Mutations in an antibody Fv designed against NusA

The target was the probable transcription termination protein NusA from Halococcus morrhuae.

Target sequence: MRVTLSDTALRHIALFEDVTGASAVDCLVDDDRVCFLVATGEMSDAIGPDGTTVEQVEERLDKRVSLVENADTAELFVANALAPAVVHNVTISENASTVAYAEVDRADTGVAIGRDGETIETARRLAERQFDIDDIELA

Starting Fv, numbered sequentially along each chain: VH: EVQLVQSGAEVKKPGSSVKVSCKASGGTFSRYAIGWVRQAPGQGLEWMGGIIPILGRADYAQKFQGRVTITADESTTTAYMELSGLTSDDTAVYYCARDYYGSGFDYWGQGTTVTVSS VL: EIVLTQSPDFQSVTPKEKVTITCRASQRIGSYLHWYQQKPDQPPKLLIKYASQSISGVPSRFSGSGSGTDFTLTINGLEAEDAGTYYCHQSYELPWTFGPGTKVDIK

Modelled complex:
Amino acid sequence: MRVTLSDTALRHIALFEDVTGASAVDCLVDDDRVCFLVATGEMSDAIGPDGTTVEQVEERLDKRVSLVENADTAELFVANALAPAVVHNVTISENASTVAYAEVDRADTGVAIGRDGETIETARRLAERQFDIDDIELA
Amino acid sequence: EVQLVQSGAEVKKPGSSVKVSCKASGGTFSRYAIGWVRQAPGQGLEWMGGIIPILGRADYAQKFQGRVTITADESTTTAYMELSGLTSDDTAVYYCARDYYGSGFDYWGQGTTVTVSS
Amino acid sequence: EIVLTQSPDFQSVTPKEKVTITCRASQRIGSYLHWYQQKPDQPPKLLIKYASQSISGVPSRFSGSGSGTDFTLTINGLEAEDAGTYYCHQSYELPWTFGPGTKVDIK
């Protein structure tokens, strides 16, 4: 499934790849932050020792950066997008709409939502773009 | 090796148009932007606009909006810049240059001198 | 649009000495700042991309630093062949703009 990348997203991906050596398959661009969907298996390259590589990306973009690891299945993808929250299971329901139900460790519900809902909203946007998932519900 | 080869020098009268070509070789054409930068005698560099061939969308500096048209032909790996309504202020060397998503112009054409005189 | 200014306008420098050229952006542009060298009757040549990244084939005496609004190009040990005009260029937002240039001559 292919997503459409804006001109700004393409430029940010090019910079990300130059700095980190990792590949990004999607990029969400907001006024004060950018989220990269990192190719499977390349998160450690993107983050770098003690987070120093992703900090360099933040400095160059002059924006906060968050990273989500890509996955081949919708279930693993949703779990990755809610990291570092512990996700025990994800179930995809396909009725009038497609909803992912993520079973998150009770202690991690706040982590999965994130400050001001930022984590769950980012997860929803990526899941819609990559898998046509209409919503993510925490169970 | 990537090369950008531009069409030859032109002498034009005020009110006319000029169309400069930029033939790219030795690399991927469709994914790289071709930008157009001009330089009047003794002056600095001025970005006019550019196009990413695979997207087909051209962007223009506001100063040139309505006077400049930038196009690309993927089959010939050639970009074109056409500037209309020429005045003596348009006398300059016109460069095409290649860019990858804002990473800087890594390859430049040799330049095309356009002289506008009555 | 983003205005770039450069300082100094002109430098006459003894060979082997250090050259420092500054570029200032009218707003924050992250590291979307590139440096070019232009010799008389030649097209510009890319020296540094993304403020500090080296370019293959460019002598190591050329380096860049800075982010945000203040950027510096350094030539550490000027050679005679380095005479020319140096431009900064921002690719943070359209329209892309260049600085006015810094001319460097050999004393």

All structures and binding effects were predicted computationally, not measured in experiments.

Design 1 introduced heavy-chain Arg57→His and Tyr101→Gln. Neither original residue had assignable contacts, because the starting Fv could not be placed reliably on NusA. Relative to the start, the pair seemed to leave predicted complex formation equally poor, and it was not kept.

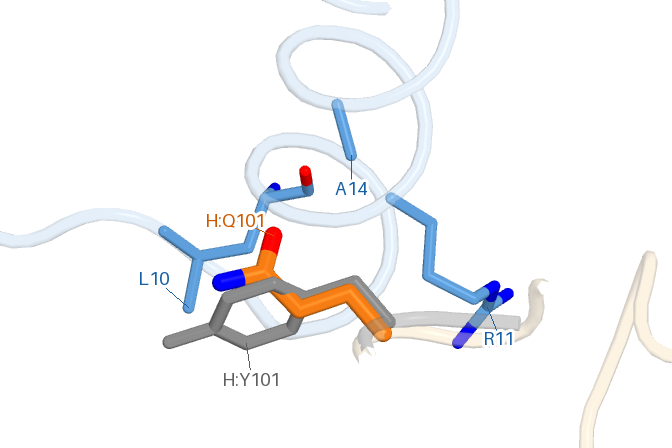
Heavy-chain Tyr101→Gln is shown with NusA Leu10, Arg11 and Ala14, with the old side chain gray, the new one orange and target residues blue. Only one of the repeated predictions is pictured each time, with dashes for its possible hydrogen bonds; the text counts only contacts that most of the models share.

Design 2 made light-chain Tyr92→Phe and Glu93→Ser, removing a phenolic hydroxyl and a negative charge from CDR-L3. With the start as the baseline, these mutations kept predicted affinity at the same low level. No dependable binding mode emerged, and both were dropped.

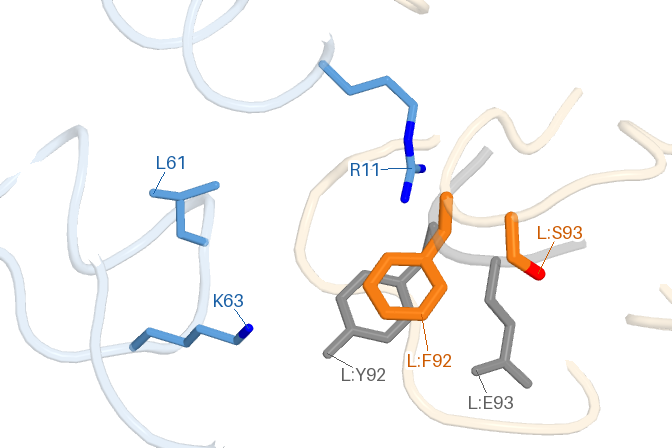
Light-chain Tyr92→Phe and Glu93→Ser are shown with NusA Arg11, Leu61 and Lys63.

Design 3 paired heavy-chain Ala33→Glu, which added a carboxylate to CDR-H1, with light-chain Glu93→Ser. The predicted consequence was binding as poor as before. The interface remained undefined, and the starting sequence was retained.

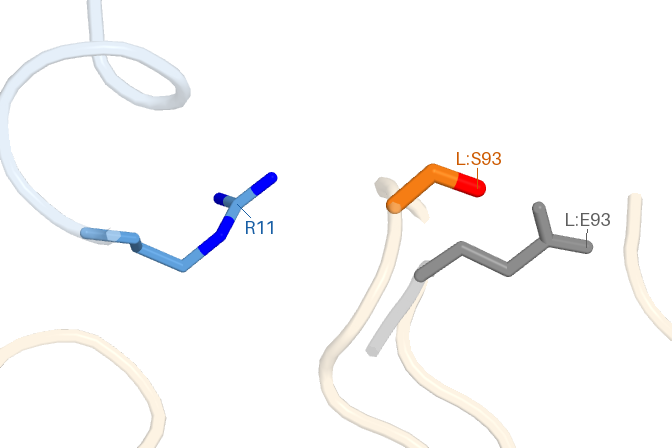
Light-chain Glu93→Ser is shown with NusA Arg11.

Design 4 removed two acidic side chains through heavy-chain Asp59→His in CDR-H2 and light-chain Glu93→Ser. The model suggested that this left affinity where it was. The Fv still lacked a credible placement, and neither mutation was kept.

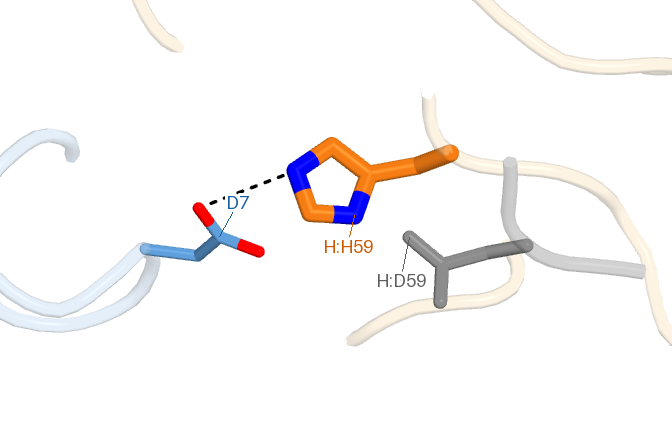
Heavy-chain Asp59→His is shown with NusA Asp7.

Design 5 combined light-chain Glu93→Ser with Leu94→His, which put a polar ring in place of an aliphatic side chain in CDR-L3. Relative to the start, predicted complex formation seemed unaffected. It was nevertheless carried forward as the best design so far, without a clear gain or trustworthy contacts.

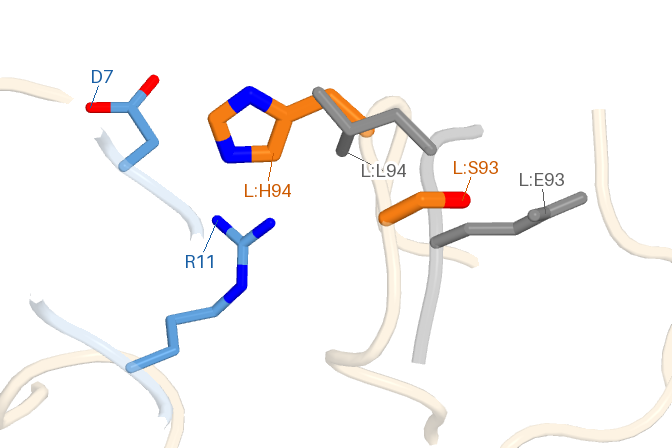
Light-chain Leu94→His and Glu93→Ser are shown with NusA Asp7 and Arg11.

Design 6 enlarged a CDR-H1 side chain through heavy-chain Ala33→Tyr and made the light-chain reversion His94→Leu. With design 5 as the baseline, the pair kept predicted affinity equally low. The complex remained unresolved, and design 5 was retained.

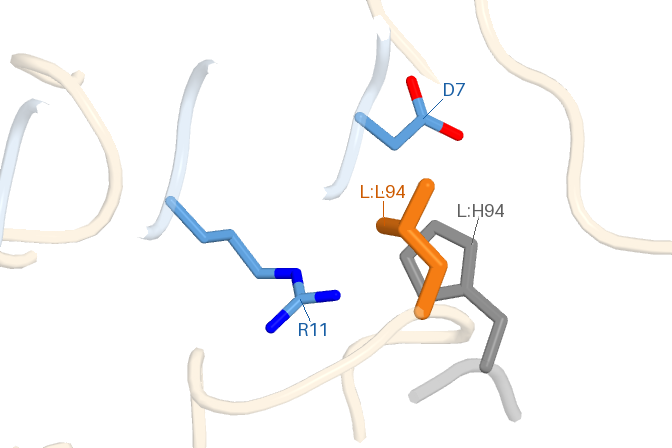
Light-chain His94→Leu is shown with NusA Asp7 and Arg11.

Design 7 coupled light-chain His94→Leu with heavy-chain Arg57→Tyr, exchanging a positive charge in CDR-H2 for an aromatic ring. The computed consequence was similarly poor binding. There were no reliable contacts to interpret, and the pair was discarded.

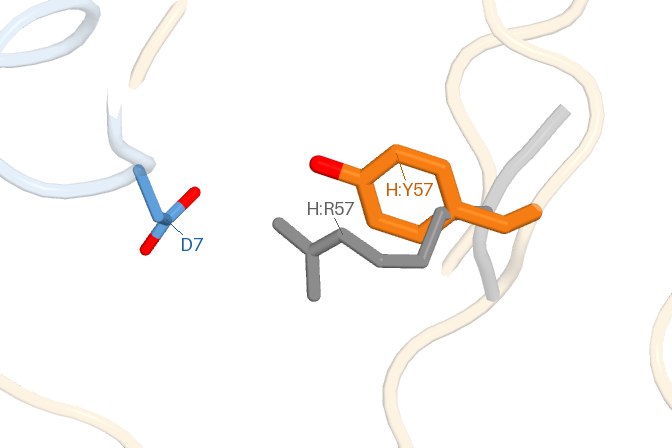
Heavy-chain Arg57→Tyr is shown with NusA Asp7.

Design 8 added a positive charge to CDR-H3 through heavy-chain Ser103→Lys, again with light-chain His94→Leu. The model suggested that affinity stayed at the level of design 5. The orientation on NusA was still uncertain, and neither mutation was adopted.

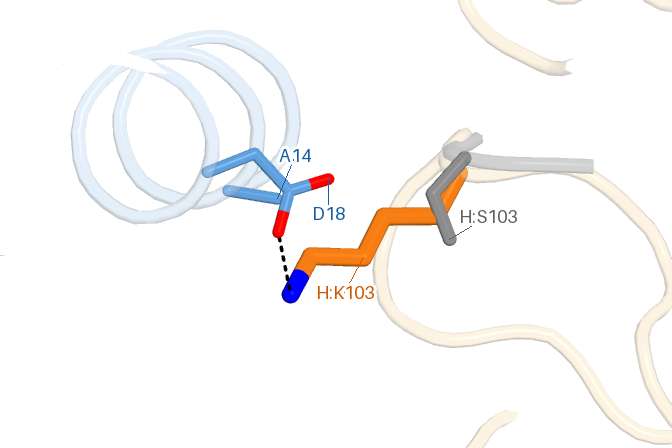
Heavy-chain Ser103→Lys is shown with NusA Ala14 and Asp18.

Design 9 introduced heavy-chain Gly50→Tyr and Ile54→Ser in CDR-H2, with light-chain Trp96→Tyr in CDR-L3. None of the old residues had defined contacts. Relative to design 5, these mutations were predicted to favor complex formation strongly, and this became the best design so far. The Fv now had a credible placement, in which heavy-chain Tyr50 hydrogen-bonded to NusA Asp7 and light-chain Tyr96 lay against NusA Arg11. Heavy-chain Ser54 made no persistent contact. Tyr50 plausibly supplied a side-chain hydrogen-bond donor that glycine lacked, while the smaller ring at light-chain position 96 may have made room for the target arginine. No single mutation could be credited, since they were introduced together.

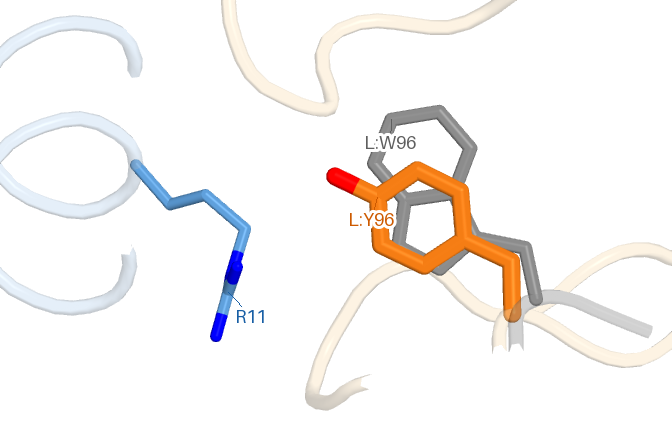
Light-chain Trp96→Tyr is shown with NusA Arg11.

Design 10 made light-chain His89→Gln, at a CDR-L3 position with no consistent target contact. With design 9 as the baseline, predicted affinity stayed about level, and the mutation was not kept. Gln89 did not engage NusA either. Elsewhere, heavy-chain Leu55 and Tyr101 came to rest against NusA Arg2 and Ala14, respectively, and light-chain Gln53 hydrogen-bonded to NusA Arg60, without evident benefit.

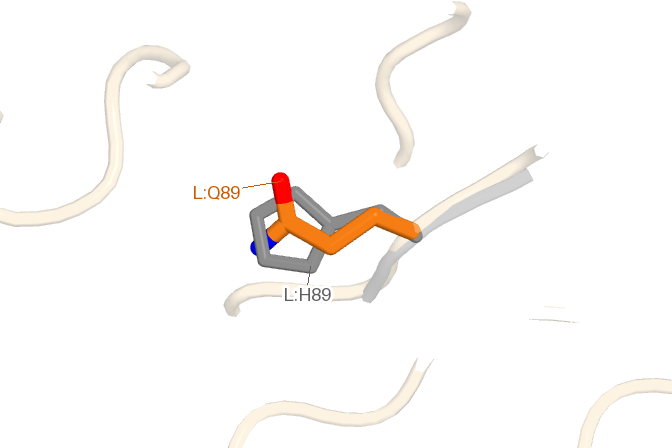
Light-chain His89→Gln is shown, with no NusA residue near enough to be drawn.

Design 11 made light-chain Ser93→Glu and His94→Thr. Ser93 had only grazed NusA Arg11, whereas His94 had hydrogen-bonded to that arginine and packed against NusA Asp7. The predicted consequence was roughly preserved binding, and design 9 was retained. Both new residues made marginal contact with Arg11, and the light-chain Tyr92 backbone lost its hydrogen bond to it. Heavy-chain Tyr50 gained packing against Asp7, which may have compensated; alternatively, the lost contacts contributed little.

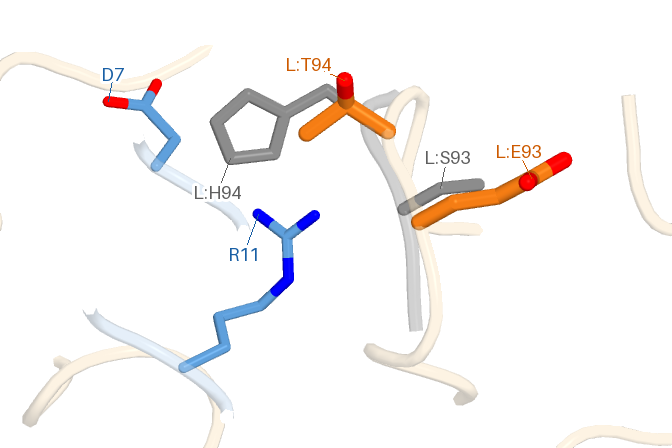
Light-chain His94→Thr and Ser93→Glu are shown with NusA Asp7 and Arg11.

Design 12 combined heavy-chain Tyr50→His with light-chain Ser91→Trp and Tyr96→Gln. Tyr50 had hydrogen-bonded to NusA Asp7, while Ser91 and Tyr96 had held NusA Arg11 through a backbone hydrogen bond and packing, respectively. The model suggested that these mutations left affinity far lower than in design 9, and they were rejected. The Fv could no longer be positioned reliably. Replacing both tyrosines while adding bulk probably disrupted the fit around Asp7 and Arg11, although the individual effects were not separated.

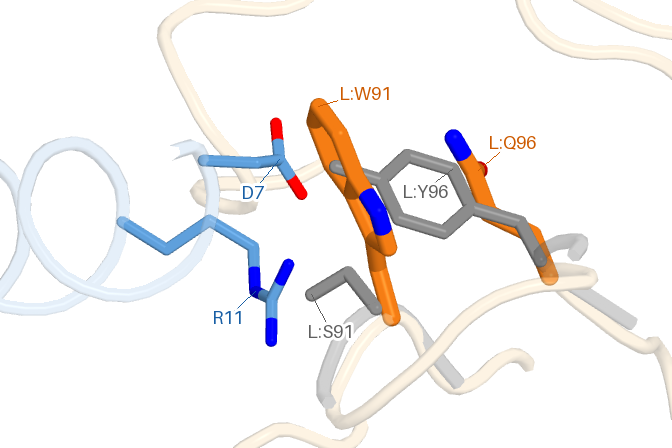
Light-chain Ser91→Trp and Tyr96→Gln are shown with NusA Asp7 and Arg11.

Design 13 introduced heavy-chain Ala33→Thr and Asp59→Arg, with light-chain Ser52→Asp in CDR-L2 and Ser93→Glu. Ala33 had made no stable contact, and Asp59 had sat near the likewise negative NusA Asp7. Ser52 and Ser93 had only brushed NusA Arg60 and Arg11, respectively. Relative to design 9, the set seemed to favor complex formation in the model, and this became the best design so far. Heavy-chain Arg59 packed against Asp7 and formed a salt bridge with it, while light-chain Asp52 formed a salt bridge with Arg60. Thr33 and Glu93 were no more engaged than their predecessors. Better charge complementarity was the likely explanation, although no mutation was tested alone.

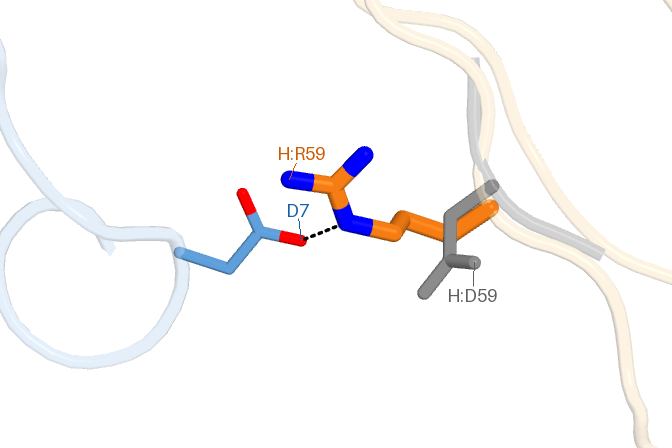
Heavy-chain Asp59→Arg is shown with NusA Asp7.

Design 14 made light-chain Ser91→Trp alone, at a CDR-L3 residue whose backbone had hydrogen-bonded to NusA Arg11. With design 13 as the baseline, the mutation lowered predicted affinity and was not kept. Trp91 retained the backbone bond and packed against Arg11. Light-chain Tyr96 gained a hydrogen bond to Arg11, and light-chain Arg28 gained packing against NusA Asp62. However, heavy-chain Tyr100 lost its hydrogen bond to NusA Glu17, and light-chain His94 lost its packing against Asp7 and its bond to Arg11. The bulky indole may have shifted the interface at a cost that exceeded its local gains.

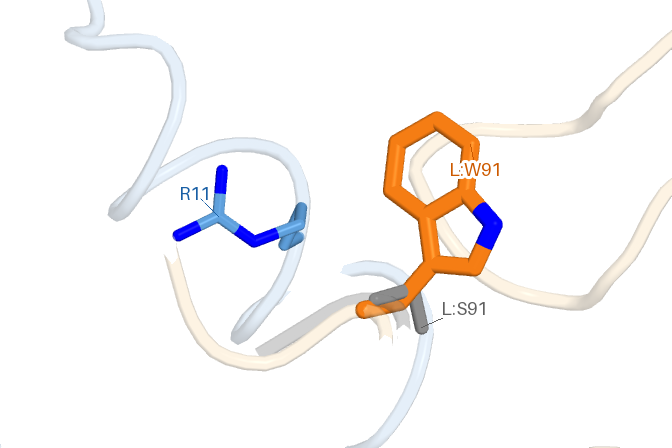
Light-chain Ser91→Trp is shown with NusA Arg11.

Design 13 was the best overall, with a confidently modelled interface and far better predicted binding than the start. It carried heavy-chain Ala33→Thr, Gly50→Tyr, Ile54→Ser and Asp59→Arg, and light-chain Ser52→Asp, Leu94→His and Trp96→Tyr.

Final sequence: VH: EVQLVQSGAEVKKPGSSVKVSCKASGGTFSRYTIGWVRQAPGQGLEWMGYIIPSLGRARYAQKFQGRVTITADESTTTAYMELSGLTSDDTAVYYCARDYYGSGFDYWGQGTTVTVSS VL: EIVLTQSPDFQSVTPKEKVTITCRASQRIGSYLHWYQQKPDQPPKLLIKYADQSISGVPSRFSGSGSGTDFTLTINGLEAEDAGTYYCHQSYEHPYTFGPGTKVDIK

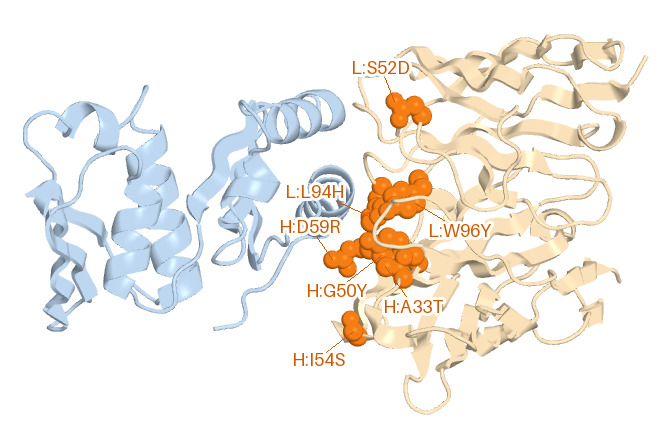
The final complex is shown with NusA pale blue, the Fv pale orange and side chains that differ from the start as orange spheres.

Taken together, the predictions favored a binder that matched the charges on the NusA helices and laid tyrosines across their surface. NusA Asp7 was best served by a hydrogen-bond donor and positive charges, supplied by heavy-chain Tyr50, Arg57 and Arg59. NusA Arg11 was held by light-chain Tyr32 and Tyr96 and the backbone of light-chain residues 91 and 92, with light-chain His94 an apparently replaceable partner. Light-chain Lys49, Asp52 and Arg28 supplied opposite charges to NusA Asp18, Arg60 and Asp62, respectively. Heavy-chain Tyr101 and Tyr100 and light-chain Tyr50 covered NusA Leu10, Ala14 and Leu15, respectively, although the importance of these inherited residues was not tested in the defined interface.

The predictions therefore favored keeping tyrosine at heavy-chain position 50 and light-chain position 96, arginine at heavy-chain position 59, aspartate at light-chain position 52 and a small residue at light-chain position 91. They disfavored tryptophan at that last position and, less directly, replacing the two introduced tyrosines or leaving an acidic side chain beside NusA Asp7.